# Editing an antibody against a FeoA-like domain

The target is a ferrous iron transporter FeoA-like domain-containing protein from Bacillales.

Target sequence: MASTSCSLLRLQPGSTGSIHRIEGMNPILRRRLADLGVSEGVMIRLKGKGPFLGPITLECNGQLFAIRRKEASMIEVNVS

Starting antibody Fv, with heavy chain (HC) and light chain (LC) each numbered sequentially: VH: EVQLVQSGAEVKKPGASVKVSCKASGYTSSLSLVYWVRQAPGQGLEWIGEILVSSSDTNFNEKFKSRATLTVDTSTSTAYLELSSLRSEDTAVYYCARTGKNLYWGQGTLVTVSS VL: DIQMTQSPSSLSASVGDRVTITCKASQNIYNYLAWFQQKPGKAPKGLIYSASKLASGVPSRFSGSGSGTDFTLTISSLQPEDFATYYCQQDYKGEWTFGQGTKVEIK

Structure prediction before any mutation:
């Protein structure tokens, strides 16, 4: 069977996934994401990828926010 | 629909610092990224770094990390690049770019480093 | 370090010609590839992002293709205003790398 997990960077806009793992992120950034409700096991929706490699727009727990592609690369998700 | 206007040309001596401004007019968004790129005379494009307006979080090309500072003043919709310990090889046109519906570019700022 | 290699470094073509520029990444960058146009004395202008998506306001004669490591920018019918240098750029893991550029000259 093909793997159902991938980097957040590989999700298509509109896709939803559960956070499997967050690796390599410094504690301050990890805490900021946790304050937004972003943690392992939580459902997250990719709302959009800005043109010209712009920010990744996410929705989690009804909140809309943006992260850089660097942070997105540190988040692995299980896709459905 | 976003216009970016950069500060004027600068002439600096080796060892000095320069601060280039990039003012956005019309639209401002905390979800924007601001990028900084430079181009030495006759050369290609070189990425310096980026700043996320909402958090002031930055990411740098390792080459510049020890000498570059990126900031944003949201009250004036102005982003800044400061580059310290200037050398002659820092002579270049410095561009800012800002995300929105498109990628909007400033007009460029020539920084010349010579003794 | 992800390196981007463009070819050719320069080319000459006539109005109406189909022009193809290639860009090769040193590792898989999926579709995290953009194309920029820069005219002398001007800031760069975005043409294509996500390998194949046409930016707003860019003529449909421009198209991008490819994924993984091999990418192509095509101008289907070269126009006089297309004289410029073209750059590919990747941002797969948050660090930008530009190709060295391709200068397109119109006879």
């Amino acid at each position: 069977m093909a793997s159902t997990s991938c980097s957040l960077l590989r999700l298509q806009p509109g896709s939803t996934g559960s956070i499997h793992r967050i690796e390599g992120m410094n504690p301050i950034l990890r805490r900021r994401l946790a304050d937004l409700g972003v943690s392992e096991g939580v459902m997250i929706r990719l709302k959009g990828k800005g043109p010209f490699l712009g920010p990744i727009t996410l929705e989690c727990n009804g909140q809309l926010f943006a992260i850089r592609r660097k942070e997105a690369s540190m988040i692995e998700v299980n896709v459905s | 629909e976003v216009q970016l206007v950069q500060s004027g040309a600068e002439v600096k001596k080796p060892g000095a610092s320069v601060k280039v401004s990039c003012k956005a007019s019309g639209y401002t968004s905390s979800l924007s990224l601001v990028y900084w790129v430079r181009q030495a005379p006759g050369q290609g494009l070189e990425w310096i770094g980026e700043i996320l307006v909402s958090s002031s979080d930055t990411n740098f090309n390792e080459k510049f990390k020890s000498r570059a500072t990126l900031t944003v003043d949201t009250s004036t919709s102005t982003a800044y690049l400061e580059l310290s310990s200037l050398r002659s090889e820092d002579t270049a046109v410095y561009y800012c770019a800002r995300t929105g519906k498109n990628l909007y570019w400033g007009q460029g700022t020539l920084v010349t480093v010579s003794s | 370090d992800i390196q981007m290699t463009q070819s050719p470094s320069s080319l000459s073509a006539s109005v109406g010609d189909r022009v193809t520029i290639t860009c090769k990444a040193s590792q898989n960058i999926y579709n995290y590839l953009a194309w920029f146009q820069q005219k002398p004395g001007k800031a760069p202008k975005g043409l294509i992002y996500s390998a194949s998506k046409l930016a707003s306001g860019v003529p449909s004669r421009f198209s991008g293709s490819g994924s993984g490591t091999d990418f192509t920018l095509t101008i289907s019918s070269l126009q006089p205003e297309d004289f410029a240098t073209y750059y590919c750029q990747q941002d797969y893991k948050g660090e930008w790398t530009f190709g060295q550029g391709t200068k397109v000259e119109i006879k």

Every structure and outcome here is a computer prediction, with nothing measured in a lab.

## 1. HC Asp57

The first mutant changes HC aspartate 57 to asparagine. This CDR-H2 aspartate forms a salt bridge with target Arg32 and a backbone hydrogen bond to target Arg68.

Predicted binding is unchanged, so the starting design remains the baseline. The neutral asparagine only grazes target Leu29, Arg32 and Arg68, suggesting that the salt bridge is dispensable.

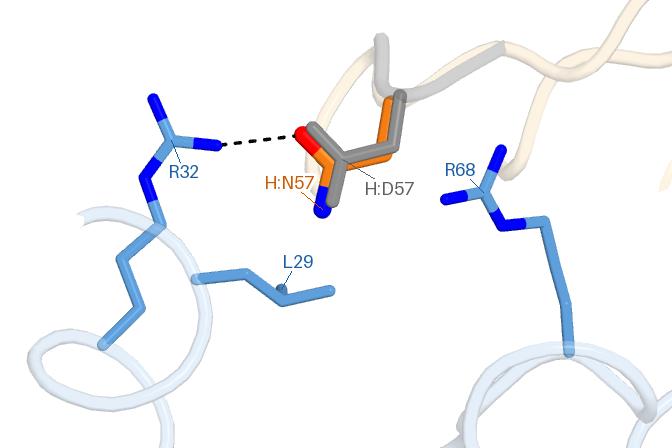
HC aspartate 57 to asparagine near target Leu29, Arg32 and Arg68, with the old side chain gray, the new one orange and the target blue. These views use one predicted model apiece and draw its polar contacts as dashes; the discussion ignores those that don't recur across predictions.

## 2. HC Tyr35

The edit is HC tyrosine 35 to lysine, in CDR-H1. The tyrosine hydrogen-bonds to the backbone of target Leu53.

The predicted effect is negative. Lysine rests against that leucine without making the hydrogen bond, and its charge probably suits this hydrophobic loop poorly.

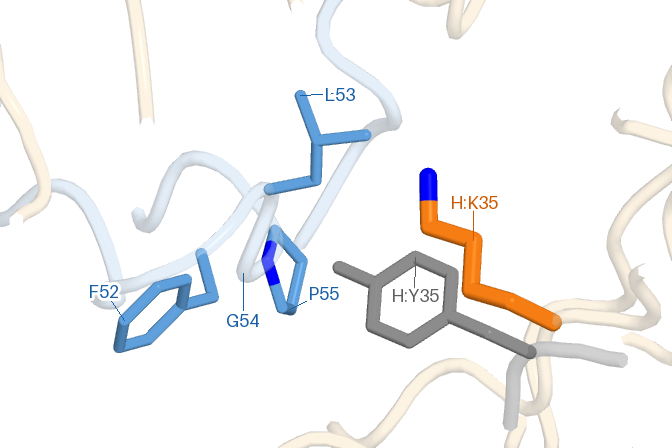
HC tyrosine 35 to lysine, with target Phe52, Leu53, Gly54 and Pro55.

## 3. HC Ser55 and LC Tyr30, Tyr49 and Asp91

This mutant combines HC serine 55 to aspartate, LC tyrosines 30 and 49 to phenylalanine, and LC aspartate 91 to asparagine. In that order, the old residues brush target Arg32 and lie against Arg10, the Pro51–Phe52 pair and Leu53.

Predicted binding is reduced. HC Asp55 gains a salt bridge to target Arg32, and LC Phe49 and Asn91 keep their neighbors, but LC Phe30 loses target Arg10. HC Asp57 pairs with target Arg68, yet sits near the like-charged Glu71. No single edit can be blamed.

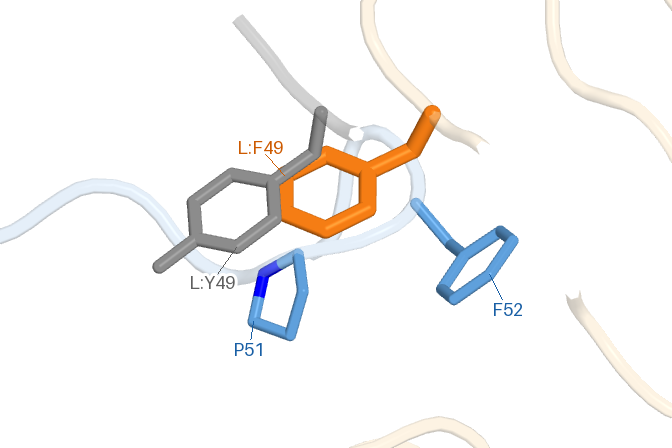
LC tyrosine 49 to phenylalanine, with target Pro51 and Phe52.

## 4. LC Tyr49 and Gly94

LC tyrosine 49 to phenylalanine returns, now with LC glycine 94 to alanine. The framework tyrosine sits against target Pro51 and Phe52, while the CDR-L3 glycine skims target Arg69 and Lys70.

The pair leaves predicted binding about level. Phenylalanine keeps both contacts, so the ring likely matters more than the hydroxyl. Alanine finds no lasting partner.

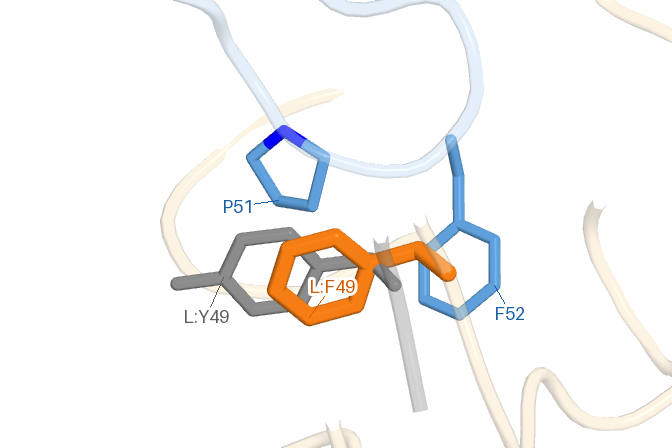
LC tyrosine 49 to phenylalanine beside target Pro51 and Phe52.

## 5. HC Leu33 and LC Tyr92

The edits are HC leucine 33 to glutamate and LC tyrosine 92 to lysine. The leucine contacts target Pro55 and Arg68, and the tyrosine covers target Leu9.

This combination is computed to be strongly unfavorable, and no reliable docking arrangement emerges. Both edits put charge against nonpolar surface, so either could be responsible.

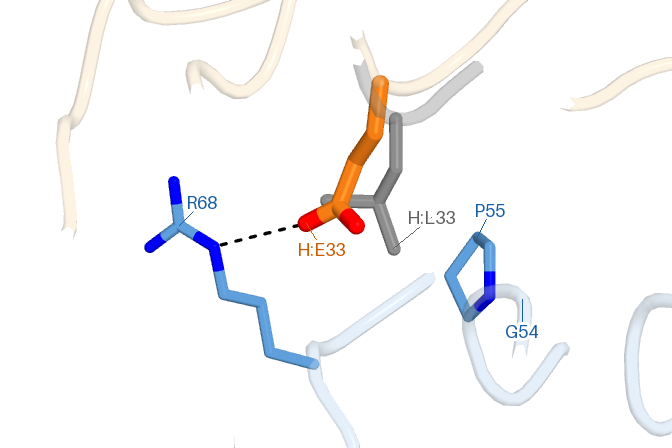
HC leucine 33 to glutamate, with target Gly54, Pro55 and Arg68.

## 6. HC Leu33 and Asn59

Here the edits are HC leucine 33 to methionine and HC asparagine 59 to leucine. The old leucine touches target Pro55 and Arg68, and the asparagine hydrogen-bonds to target Lys70.

Predicted binding holds steady. Methionine, also hydrophobic, preserves both contacts. HC Leu59 leans on target Arg68, which gains a salt bridge with HC Glu50, perhaps offsetting the lost hydrogen bond.

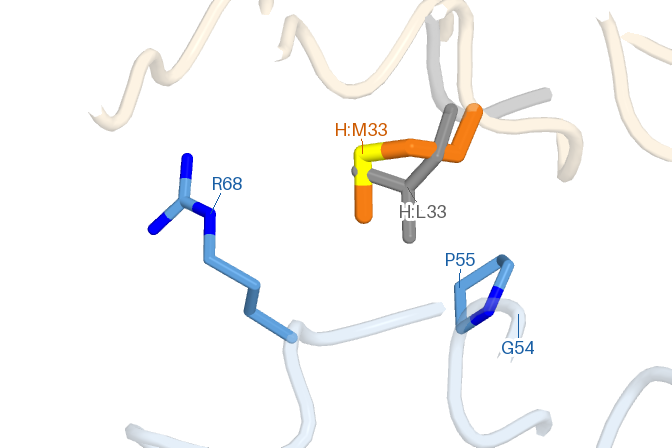
HC leucine 33 to methionine, with target Gly54, Pro55 and Arg68.

## 7. LC Gly94

The lone edit is LC glycine 94 to valine, at a spot that only fringes target Arg69 and Lys70.

The predicted effect is neutral. Like alanine, valine makes no stable target contact, so this position appears to have room for small side chains without benefiting from them.

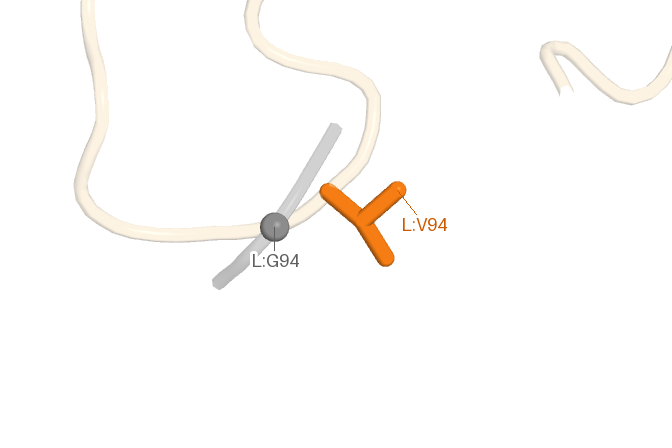
LC glycine 94 to valine, with the old binder laid onto the new pose and no target residue close enough to draw.

## 8. HC Leu52 and LC Tyr49

This mutant pairs HC leucine 52 to asparagine with LC tyrosine 49 to isoleucine. The leucine meets target Ala66 on a strand, and the tyrosine lies against target Pro51 and Phe52.

Predicted binding is sharply reduced, and the complex cannot be modelled with confidence. Losing a hydrophobic contact, an aromatic ring or both could explain it.

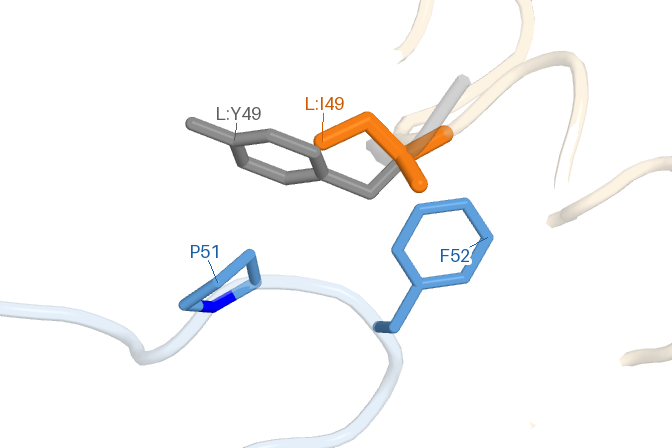
LC tyrosine 49 to isoleucine, with target Pro51 and Phe52.

## 9. HC Leu33 and LC Glu95

Two side chains shorten: HC leucine 33 to valine and LC glutamate 95 to aspartate. The leucine contacts target Pro55 and Arg68, while the glutamate has no regular partner.

Predicted binding is improved, and this mutant becomes the baseline. Valine keeps only Arg68, and the new aspartate stays clear of the target. HC Glu50 and Asp57 now both form salt bridges with target Arg68, the latter leaving Arg32 and also hydrogen-bonding to target Asn26. The smaller valine may permit this rearrangement, though neither edit is tested alone.

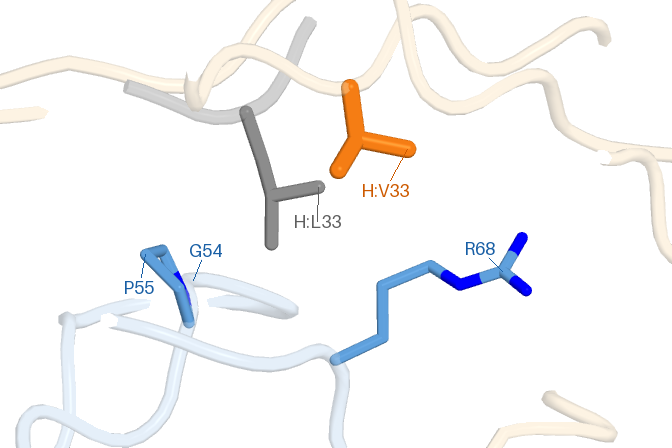
HC leucine 33 to valine, with target Gly54, Pro55 and Arg68.

## 10. HC Ser55 and Lys101, LC Asp91 and Trp96

The edits are HC serine 55 to threonine, HC lysine 101 to glutamate, LC aspartate 91 to glycine and LC tryptophan 96 to alanine. The serine brushes target Leu29 and Arg32, and the lysine brushes target Pro51. Both LC residues press against target Leu53, with the aspartate also hydrogen-bonding to its backbone and forming a salt bridge with target Arg69.

The predicted effect is positive, and all four edits enter the baseline. LC Gly91 makes a backbone hydrogen bond to target Arg69, while the other three touch little or nothing. HC Leu31 regains target Phe65, and HC Val33 shifts to target Pro55. A slimmer CDR-L3 may seat the target better, but the credit cannot be divided.

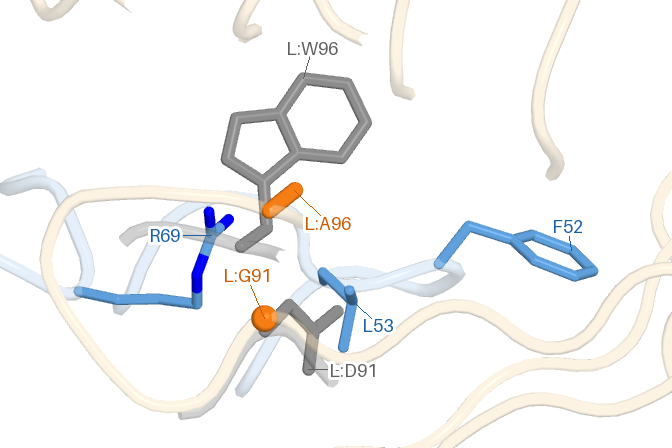
LC aspartate 91 to glycine and LC tryptophan 96 to alanine, with target Phe52, Leu53 and Arg69.

## 11. LC Tyr92

The edit is LC tyrosine 92 to methionine, replacing a ring that rests on target Leu9.

This is computed to be unfavorable. Methionine only grazes target Leu9 and Arg69, so a broad ring probably covers this helical site better than a flexible chain.

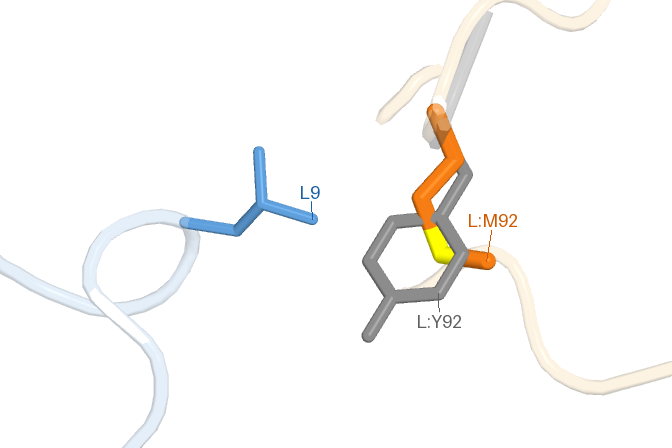
LC tyrosine 92 to methionine beside target Leu9.

## 12. LC Tyr32

In CDR-L1, the edit is LC tyrosine 32 to glutamate. The tyrosine lies against target Leu9 and Arg69 and hydrogen-bonds to target Lys49 and the Leu9 backbone.

Predicted binding is essentially unchanged, and the tyrosine stays. Glutamate forms salt bridges with target Arg10 and Arg69, which plausibly repay the lost contacts.

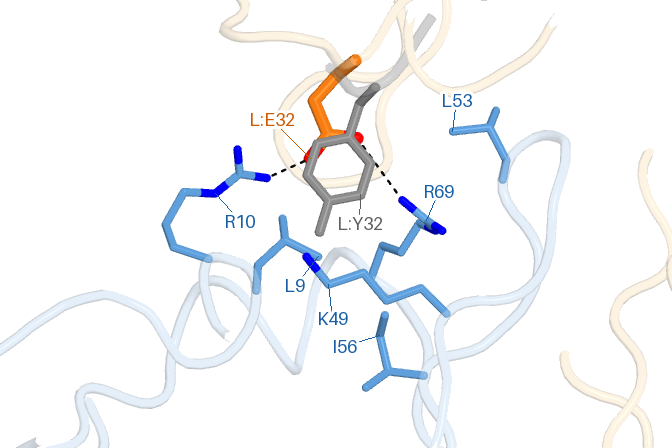
LC tyrosine 32 to glutamate, with target Leu9, Arg10, Lys49, Leu53, Ile56 and Arg69.

## 13. LC Gly91

This mutant changes LC glycine 91 to tryptophan. The glycine's backbone hydrogen-bonds to target Arg69.

The predicted effect is strongly negative. Tryptophan touches target Phe52, Leu53 and Arg69, but the hydrogen bond disappears, as does HC Leu31's contact with target Phe65. The bulky ring likely crowds the interface.

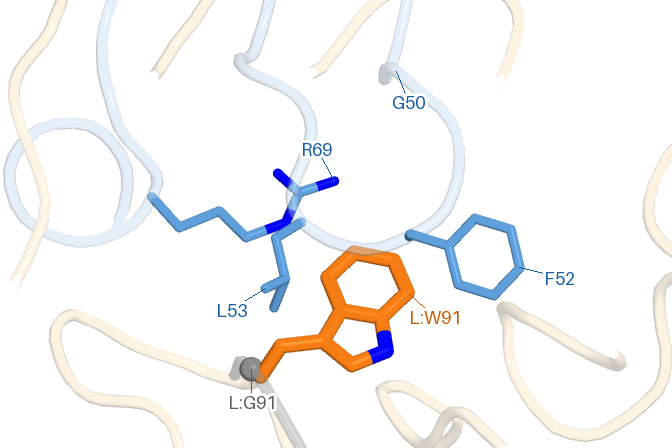
LC glycine 91 to tryptophan, with target Gly50, Phe52, Leu53 and Arg69.

## 14. HC Ser54 and Glu101, LC Gly91 and Gly94

The edits are HC serine 54 to leucine, HC glutamate 101 to glutamine, LC glycine 91 to lysine and LC glycine 94 to threonine. LC Gly91 makes its backbone bond to target Arg69, while the others lightly touch target Ala66, Pro51 and Lys70, respectively.

Predicted binding is greatly reduced. The antibody shifts, with HC Leu54 reaching target Ile28, Leu29 and Arg32, LC Thr94 meeting target Lys70, and HC Gln101 out of contact. LC Lys91 sits on target Leu53 without the Arg69 bond. Bulk at 91 is a suspect, given the tryptophan result, but the other edits may contribute.

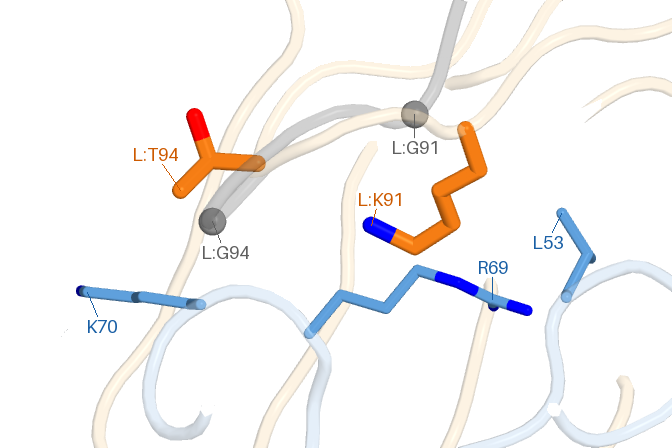
LC glycine 91 to lysine and LC glycine 94 to threonine, with target Leu53, Arg69 and Lys70.

## 15. HC Glu50

The edit is HC glutamate 50 to valine, at a CDR-H2 position lying against target Arg68.

The change is computed to be unfavorable. Valine makes no lasting target contact, and it probably lacks both the reach and the negative charge that suit the target's Arg68 and Arg69.

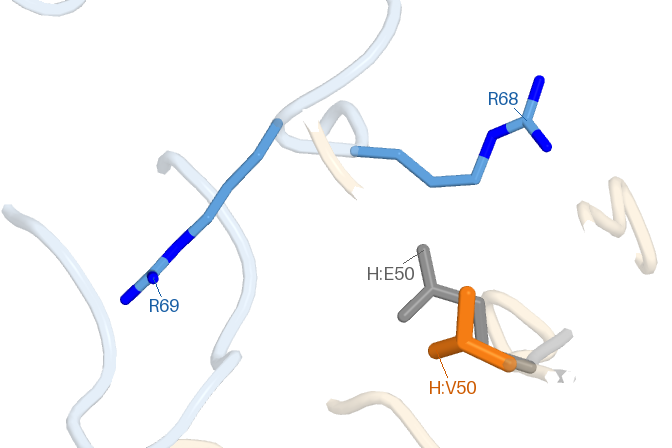
HC glutamate 50 to valine, with target Arg68 and Arg69.

## 16. HC Gly100

In CDR-H3, the edit is HC glycine 100 to tyrosine. The glycine just skims target Pro51.

Predicted binding is improved, and the edit is kept. The ring settles on target Pro55, while backbone hydrogen bonds appear from HC Thr99 to target Pro51 and from LC Lys93 to target Arg69. Aromatic rings pair well with proline, and this one likely fills unused space.

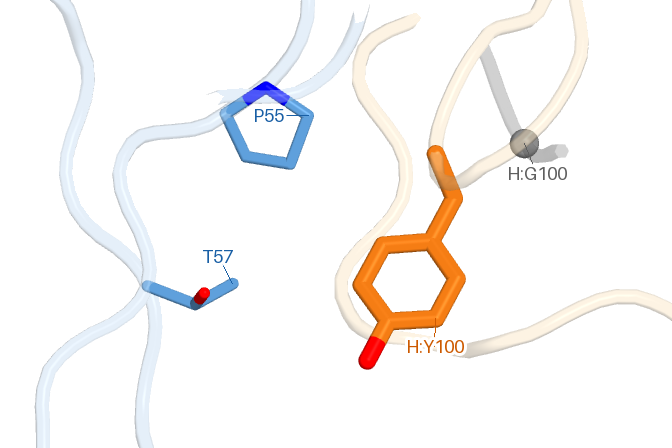
HC glycine 100 to tyrosine, with target Pro55 and Thr57.

## What the target wants

Mutant 16 is the best design, with a confidently modelled interface and predicted binding greatly improved over the start. It carries HC Val33, Thr55, Tyr100 and Glu101, and LC Gly91, Asp95 and Ala96.

Final sequence: VH: EVQLVQSGAEVKKPGASVKVSCKASGYTSSLSVVYWVRQAPGQGLEWIGEILVSTSDTNFNEKFKSRATLTVDTSTSTAYLELSSLRSEDTAVYYCARTYENLYWGQGTLVTVSS VL: DIQMTQSPSSLSASVGDRVTITCKASQNIYNYLAWFQQKPGKAPKGLIYSASKLASGVPSRFSGSGSGTDFTLTISSLQPEDFATYYCQQGYKGDATFGQGTKVEIK

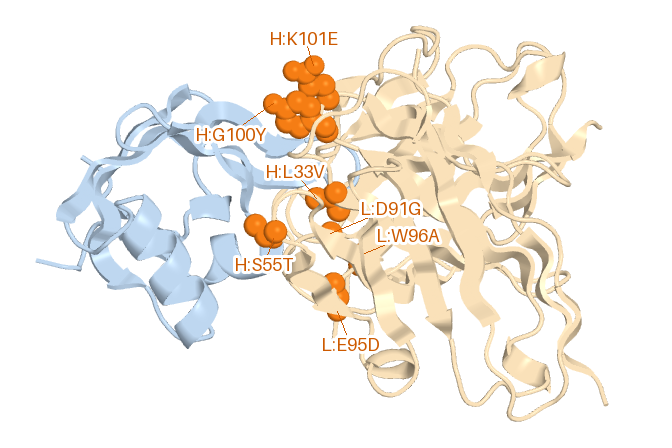
The final complex, with the target pale blue, the binder pale orange and side chains that differ from the start as orange spheres.

The predictions favor enclosing the target's Pro51–Pro55 loop in aromatic and hydrophobic side chains. LC Phe36, LC Tyr49 and HC Leu103 surround target Phe52, HC Tyr35 bonds to the loop's backbone, and HC Val33 and Tyr100 cover target Pro55. On either side, the modelled interface uses HC Leu31 and Leu52 along the target strand around Ala66, and a ring at LC 92 over target Leu9.

Near target Arg68 and Arg69, the predictions favor glutamate at HC 50 and glycine at LC 91, whose backbone bonds to Arg69. LC 32 accepts tyrosine or glutamate, while HC 57 and LC 94 tolerate modest changes. The predictions argue against bulk at LC 91, lysine at HC 35, and losing the LC 92 ring or the HC 50 acid. Less certainly, since these edits come only in combination, they discourage charge at HC 33, a polar residue at HC 52 and removing the ring at LC 49.